The target was a metal-binding protein from the Haloferacaceae, possibly a single domain of it. The site was a mostly helical surface, rich in arginine, with adjoining loops. The binder was an antibody Fv, numbered here sequentially along each chain. Every structure and binding outcome below was predicted by computation, not measured.

Target sequence: MKKQELVQFHSLLVLLGQEYIRRGDATRADFEPYRKLGVTPMSLQSSRADHEEAVMTLARTLASLSVSEATRESTVAFD

Starting Fv: VH: QITLKESGPTLVKPTQTLTLTCTFSGFSLSDLFRDLSWIRQPPGKALEWLALIAFDDKKSNNPSLKSRLTVTKDTSKNQVVLTMTNMDPVDTATYYCARSDGFGDFDYWGQGTLVTVSS VL: DIQMTQSPSSLSTSVGDRVTITCRASQGIKYQLAWYQQKPGKAPKLLIYEASNLQSGVASRFSGSGSGTDFTFTISSLQPEDVATYFCQQRSGYTITFGQGTKLEIK

In silico complex, binder last:
Amino acid sequence: MKKQELVQFHSLLVLLGQEYIRRGDATRADFEPYRKLGVTPMSLQSSRADHEEAVMTLARTLASLSVSEATRESTVAFD
Amino acid sequence: QITLKESGPTLVKPTQTLTLTCTFSGFSLSDLFRDLSWIRQPPGKALEWLALIAFDDKKSNNPSLKSRLTVTKDTSKNQVVLTMTNMDPVDTATYYCARSDGFGDFDYWGQGTLVTVSS
Amino acid sequence: DIQMTQSPSSLSTSVGDRVTITCRASQGIKYQLAWYQQKPGKAPKLLIYEASNLQSGVASRFSGSGSGTDFTFTISSLQPEDVATYFCQQRSGYTITFGQGTKLEIK
Repeated sequence: MKKQELVQFHSLLVLLGQEYIRRGDATRADFEPYRKLGVTPMSLQSSRADHEEAVMTLARTLASLSVSEATRESTVAFD
Repeated sequence: QITLKESGPTLVKPTQTLTLTCTFSGFSLSDLFRDLSWIRQPPGKALEWLALIAFDDKKSNNPSLKSRLTVTKDTSKNQVVLTMTNMDPVDTATYYCARSDGFGDFDYWGQGTLVTVSS
Repeated sequence: DIQMTQSPSSLSTSVGDRVTITCRASQGIKYQLAWYQQKPGKAPKLLIYEASNLQSGVASRFSGSGSGTDFTFTISSLQPEDVATYFCQQRSGYTITFGQGTKLEIK
């Protein structure tokens, strides 16, 4: 994947994270592991590897949030 | 030190447009997942959320007031501007700007500015 | 369009007493509820976020609990400086709504 495409995907994941926050499914604190990396989609001087780590960290957080939501709904259904 | 301060007119006539500016320091609205909201409180009444603008320029408005509200930001000046059209005496309130720590977790507030709408 | 019903509307009690305030949401909001303290002429202060998390720098006598539609705010031992209005706030479904408040006084 070219760096420009990776940065665009990085931007998409940030927007998805914000949408989770707006829906009430996440808080800013949930993204602390990502924010601590200090690499944003606007960090154009950061390396491709830095953006890749940021993307993977964001993706793991978003995946964890989606699984937690599904697990809660399944637990309620069983009761 | 994080601070927010509201500025603008304190007296507005009915039908006029209100413009308020929030000037802040100690943080940036370019910080990821950071939002700033306008919230008002009529004397002796509950708080009412008006509008929010996010780090990515995405906006949210109170649905009951959506047509009357515009929020913009100038990140280089650390300012957010609220414009509210067609003011009415029922809009008399203290207007606050507040920073979000997660959408709606308002960890820092300005001191507020009382806006009176009367003839 | 989520309404928050807060009770009681006012409360008068003694220093050292346990204080309990409740909020009920008109529909489920998971854990997306905060509690604020507001003293006369001052801006609100965030005490509790996400129903039960204590904000940094807030005294440990304050706590919150609940999920879904029913939420409780507690002061374990009331202090003189806790005289204020307390209110809840939800942040679900792209909207933000506040409770009407509970005025807390010392008798």

At the start, heavy-chain F33 lay against a largely hydrophobic patch that included target V14, I21, F31 and Y34. The light chain mainly met the stretch from target E19 to T27, where a helix gives way to a loop. Each design was made from the best design so far, and its mutations were carried forward only where stated.

## Design 1

Heavy-chain F103I + light-chain R91H replaced a ring resting on target I21 and R22 and an arginine hydrogen-bonded to the backbone of target I21 and A26. Predicted binding was reduced relative to the starting Fv. The model could not place this design reliably, but both replacements may have been too short to preserve those contacts.

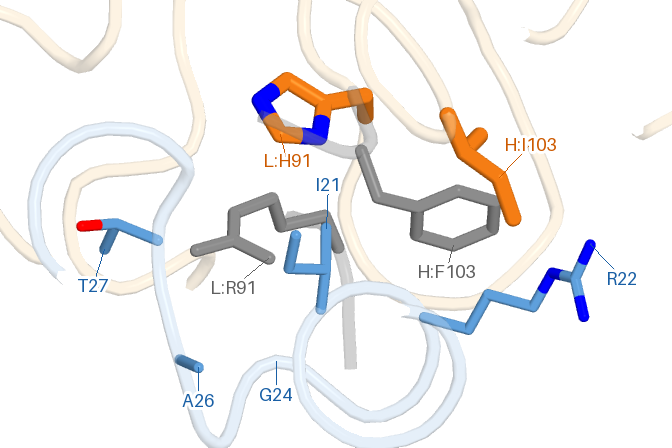
Heavy-chain F103I + light-chain R91H near target I21, R22 and A26, with old side chains gray, new ones orange and target residues blue. Throughout, dashed lines are the polar contacts of just the one model drawn; a bond that most other predictions lack is treated as absent in the text.

## Design 2

In heavy-chain D105L + light-chain Y94N, the aspartate had only grazed target T27, whereas the tyrosine had hydrogen-bonded to target E19 and lain against R22 and R23. The design scored below the starting Fv. No dependable complex emerged, and the effects of the two mutations could not be separated.

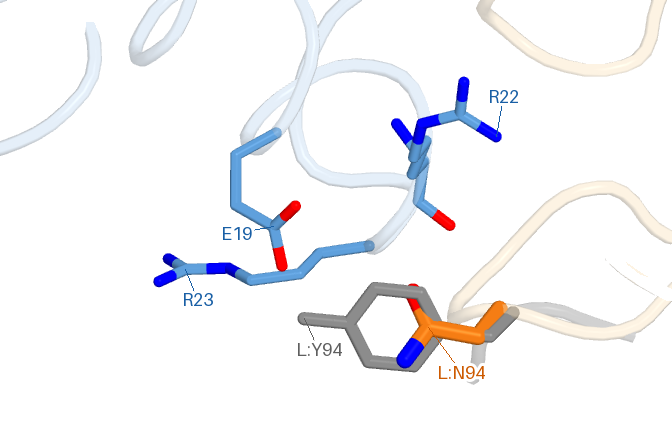
Light-chain Y94N, overlaid on the earlier pose, with target E19, R22 and R23.

## Design 3

Heavy-chain L32P + D35Y + S60Y altered CDR-H1 and CDR-H2. The leucine had contacted target Y34 and T40, with a backbone hydrogen bond to R28; the aspartate and serine had scarcely reached target Q18 and R22, respectively. Predicted binding was improved, and this became the best design so far.

The proline rested on target V14 and made a backbone hydrogen bond to Q18. Heavy-chain Y60 lay against target R22, while heavy-chain Y35 remained peripheral. Heavy-chain D31 gained salt bridges to target R28 and R35. A stiffer loop and added aromatic contact may both have helped.

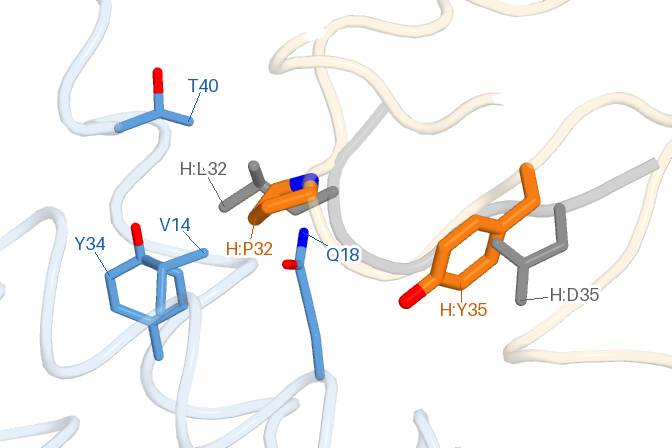
Heavy-chain L32P + D35Y with target V14, Q18, Y34 and T40.

## Design 4

Light-chain Y94N, now alone, replaced the tyrosine that hydrogen-bonded to target E19 and touched R22. Predicted binding was essentially unchanged, and the tyrosine was retained. The asparagine kept contact with target R22 and hydrogen-bonded to it, perhaps offsetting the lost bond. This cast suspicion on heavy-chain D105L in design 2, although the backgrounds differed.

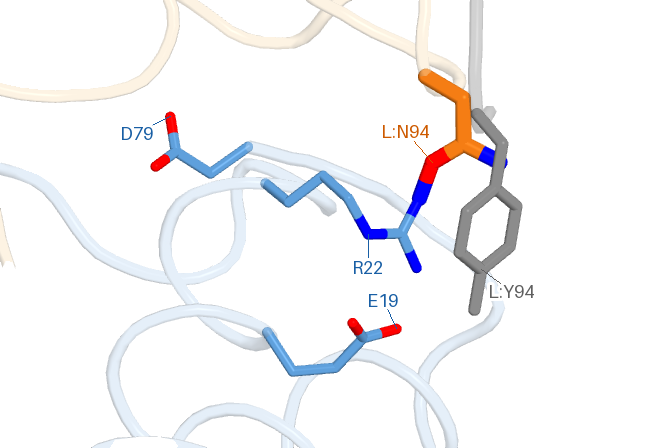
Light-chain Y94N with target E19, R22 and D79.

## Design 5

Heavy-chain F33I exchanged the ring lying among target G17, Q18, I21, R28, F31, Y34 and R35 for a branched aliphatic group. By the model, the design was far less likely to bind than design 3. Its position on the target was uncertain. Hydrophobicity alone apparently could not substitute for a broad, flat ring.

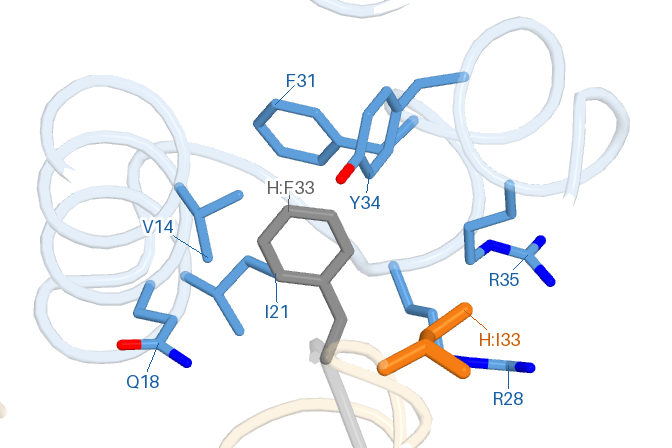
Heavy-chain F33I, overlaid on the earlier pose, with target I21, F31 and Y34.

## Design 6

Heavy-chain S30T + P32N + D56Y changed the proline contacting target V14 and Q18, a serine that brushed target T40, and an aspartate at the edge of target L15 and Q18. It scored below the best design so far. Without a trustworthy pose, the loss of proline's backbone restraint was only one possible explanation.

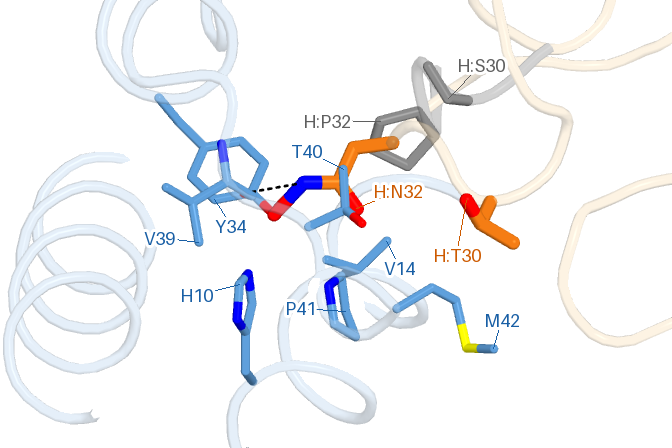
Heavy-chain S30T + P32N with target V14, Y34 and T40.

## Design 7

Heavy-chain F33H + light-chain R91N + light-chain G93V altered the ring in the hydrophobic patch, the arginine bonded to the backbone of target I21, and a glycine whose backbone bonded to target R22. The design was expected to be a much weaker binder. No reliable arrangement was found. Histidine may have been too polar for the patch, but the shorter asparagine or the more constrained valine could also have cost a hydrogen bond.

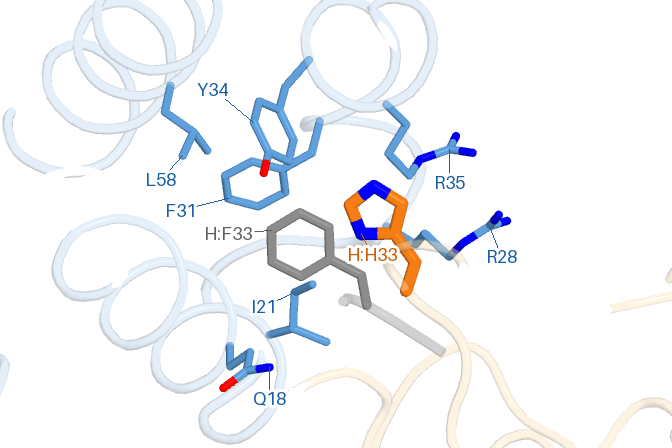
Heavy-chain F33H, overlaid on the earlier pose, with target I21, F31 and Y34.

## Design 8

Heavy-chain F55N put a small amide in place of a ring touching target V14, P41 and M42. It scored above design 3 and became the best design so far. The asparagine hydrogen-bonded to target Q18, as did the backbone of heavy-chain F33. Heavy-chain D101 gained a salt bridge to target R35, while heavy-chain D31 lost its salt bridges. The benefit may have come from pairing the two amides or from this wider rearrangement.

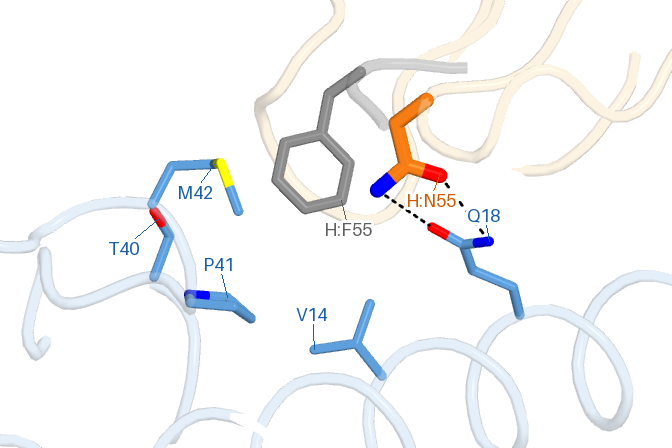
Heavy-chain F55N with target V14, Q18, P41 and M42.

## Design 9

Heavy-chain N55F + light-chain N53K returned the asparagine bonded to target Q18 to phenylalanine and changed a CDR-L2 residue with no consistent target contact. Predicted binding was improved over design 8, and both mutations were carried forward.

The restored ring lay against target V14, Q18 and T40, and the backbones of heavy-chain P32 and F33 hydrogen-bonded to target R28. The lysine made no persistent contact, yet it was the only difference from design 3. Its apparent benefit was presumably indirect; the contacts did not explain it.

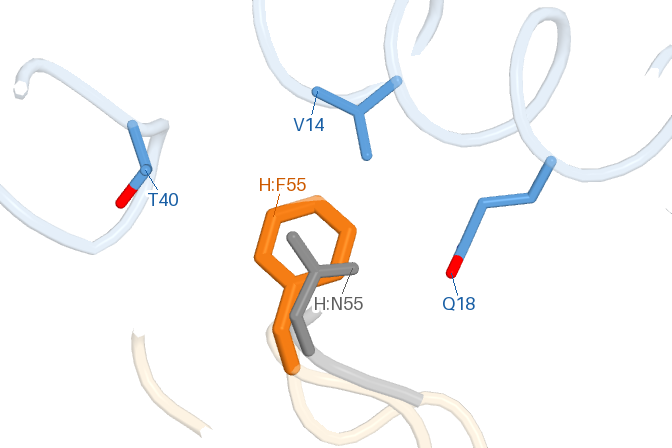
Heavy-chain N55F, with the earlier binder overlaid on the new pose, beside target V14, Q18 and T40.

## Design 10

Heavy-chain F33V + light-chain S92W shrank the residue seated among target I21, F31 and Y34 and enlarged a serine that just reached target R22. The design scored far below design 9. The model settled on no convincing complex. As in design 5, loss of the ring was a likely cause, though the bulky tryptophan may have contributed.

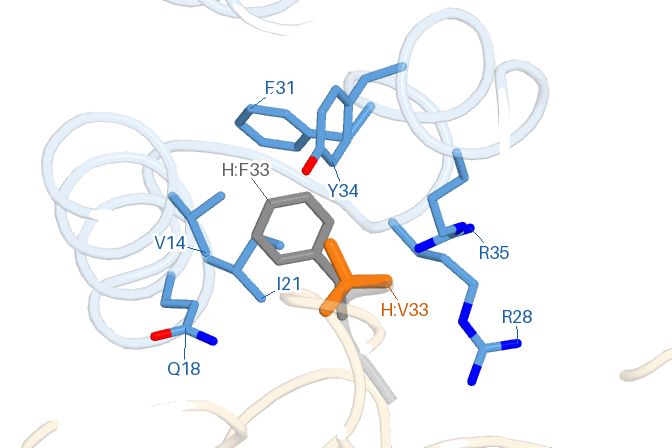
Heavy-chain F33V with target I21, R28, F31 and Y34.

## Design 11

Heavy-chain D31Y replaced an aspartate in marginal contact with target R28. Predicted binding was reduced. The tyrosine leaned on target R35, and heavy-chain P32 and F33 lost their backbone hydrogen bonds to target R28. New bonds formed to target R35, but heavy-chain R34 also came near that like charge. The ring may have drawn the loop from a better position while removing a negative charge suited to this basic surface.

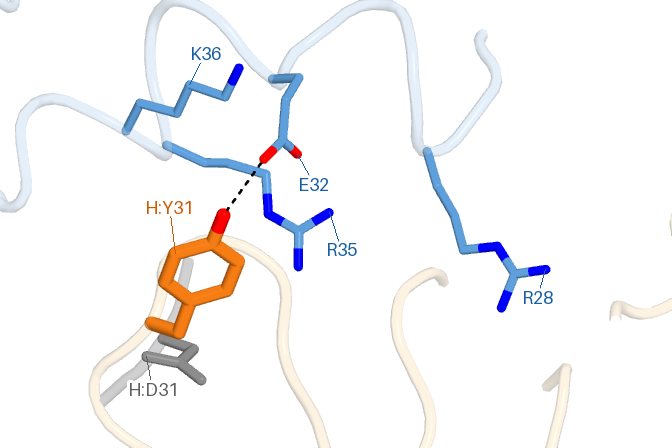
Heavy-chain D31Y with target R28, E32, R35 and K36.

## Design 12

Heavy-chain Y35T + light-chain S92R changed a tyrosine that by now both rested on and hydrogen-bonded to target Q18, along with the serine near target R22. By the model, the design was much less likely to bind. The threonine had no lasting contact, and the arginine only skimmed target R22 and R23. Either the lost interaction with target Q18 or a positive charge beside arginines could have been responsible.

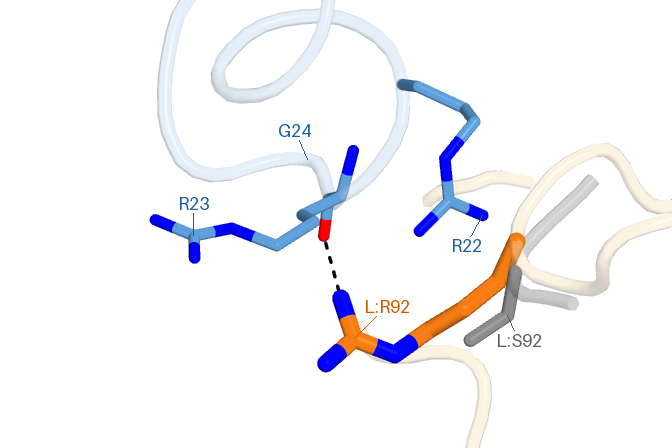
Light-chain S92R with target R22, R23 and G24.

## Design 13

In heavy-chain P32Q + light-chain R91I, the proline had touched target Y34, R35 and T40, and the arginine had bonded to the backbone of target I21. Predicted binding was greatly reduced. The glutamine preserved the backbone bond to target R28 and hydrogen-bonded to Y34, whereas the isoleucine no longer engaged the target consistently. A lost light-chain anchor, a more flexible CDR-H1, or both probably outweighed the new bond.

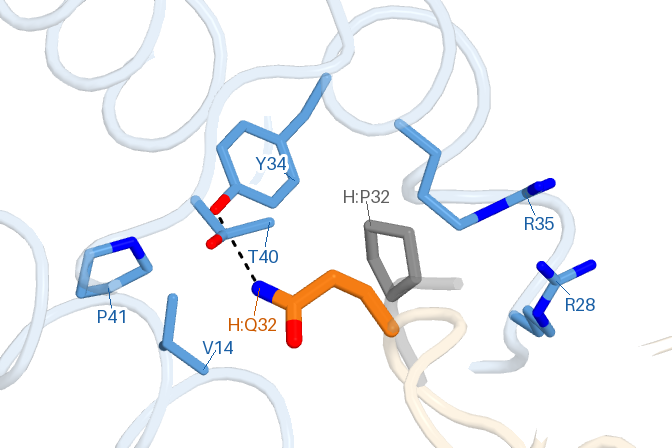
Heavy-chain P32Q with target R28, Y34, R35 and T40.

## Design 14

Heavy-chain Y35E substituted an acid for the tyrosine bonded to target Q18. It scored about level with the best design so far and was not kept. The glutamate also hydrogen-bonded to target Q18, and the pose shifted, bringing heavy-chain P32 and F33 onto target V14 while breaking their backbone bonds to R28. A polar group able to reach the glutamine seemed sufficient here without a ring.

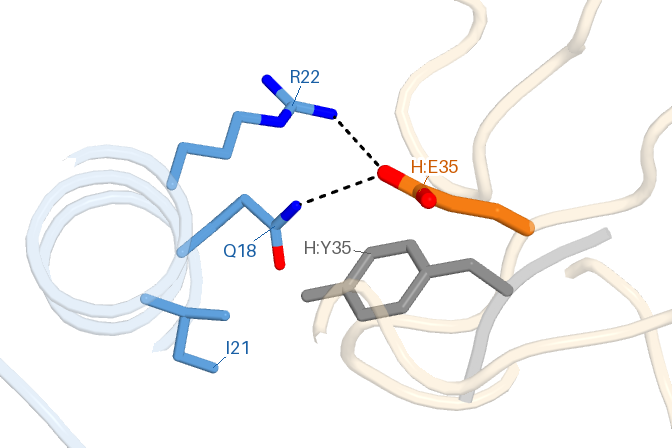
Heavy-chain Y35E with target Q18, I21 and R22.

## Design 15

Heavy-chain F33W + light-chain Q32D + light-chain G93Q enlarged the ring in the hydrophobic patch and replaced two residues hydrogen-bonded to target R22. The design was expected to be a far weaker binder. The tryptophan reached target L58 and bonded to the backbone of V14, and the aspartate formed a salt bridge with target R22. However, light-chain Q93 lacked the glycine's backbone bond, and heavy-chain F55, D56 and F103 lost interactions with target Q18 or I21. The new contacts seemingly came at their neighbors' expense, though no single mutation could be blamed.

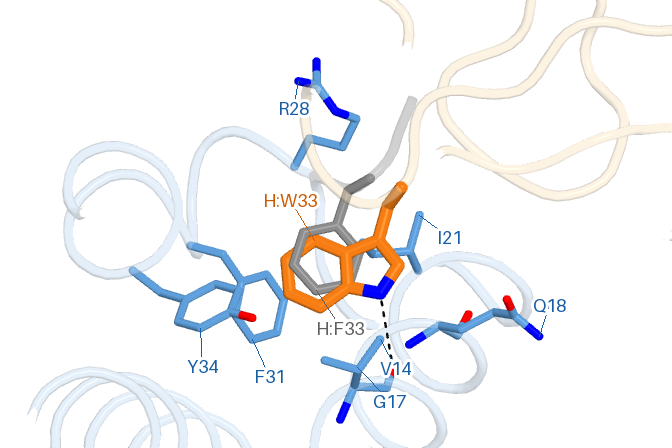
Heavy-chain F33W with target V14, I21, F31 and Y34.

## The resulting design

Design 9 was the best overall and scored far above the starting Fv, with moderate confidence in its predicted interface. It carried heavy-chain L32P + D35Y + S60Y and light-chain N53K.

Final Fv: VH: QITLKESGPTLVKPTQTLTLTCTFSGFSLSDPFRYLSWIRQPPGKALEWLALIAFDDKKYNNPSLKSRLTVTKDTSKNQVVLTMTNMDPVDTATYYCARSDGFGDFDYWGQGTLVTVSS VL: DIQMTQSPSSLSTSVGDRVTITCRASQGIKYQLAWYQQKPGKAPKLLIYEASKLQSGVASRFSGSGSGTDFTFTISSLQPEDVATYFCQQRSGYTITFGQGTKLEIK

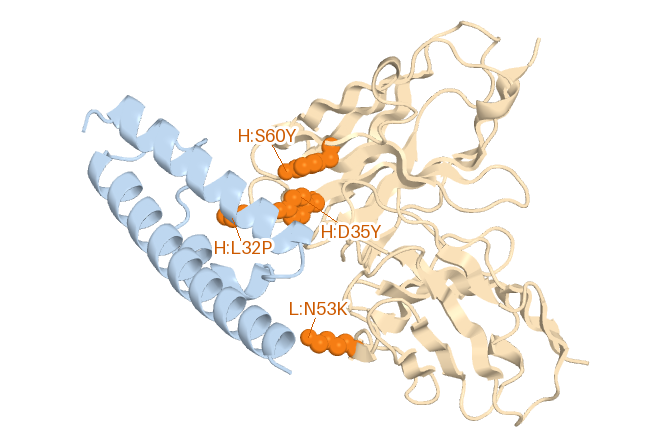
The final complex, with the target pale blue, the binder pale orange and side chains that differ from the start as orange spheres.

The predictions most clearly favored phenylalanine at heavy-chain 33, against target I21, F31 and Y34. Every design that replaced it fared far worse, although only isoleucine was tested alone. Around it, they favored aspartate over tyrosine at heavy-chain 31 and, on evidence from combined mutations, proline at heavy-chain 32 and a side chain at heavy-chain 35 long enough to hydrogen-bond to target Q18.

Near target I21 and R22, the favored designs retained heavy-chain F103 for packing and light-chain Q32, R91 and G93 for hydrogen bonds involving backbone atoms, though none was varied alone. Heavy-chain 55 and light-chain 94 accepted either a ring or asparagine, and lysine was favored at light-chain 53 for no evident reason. The predictions argued against resizing the central ring, and more tentatively against bulky or positive residues at light-chain 92 and against trading the backbone hydrogen bonds at target I21 and R22 for new side-chain contacts.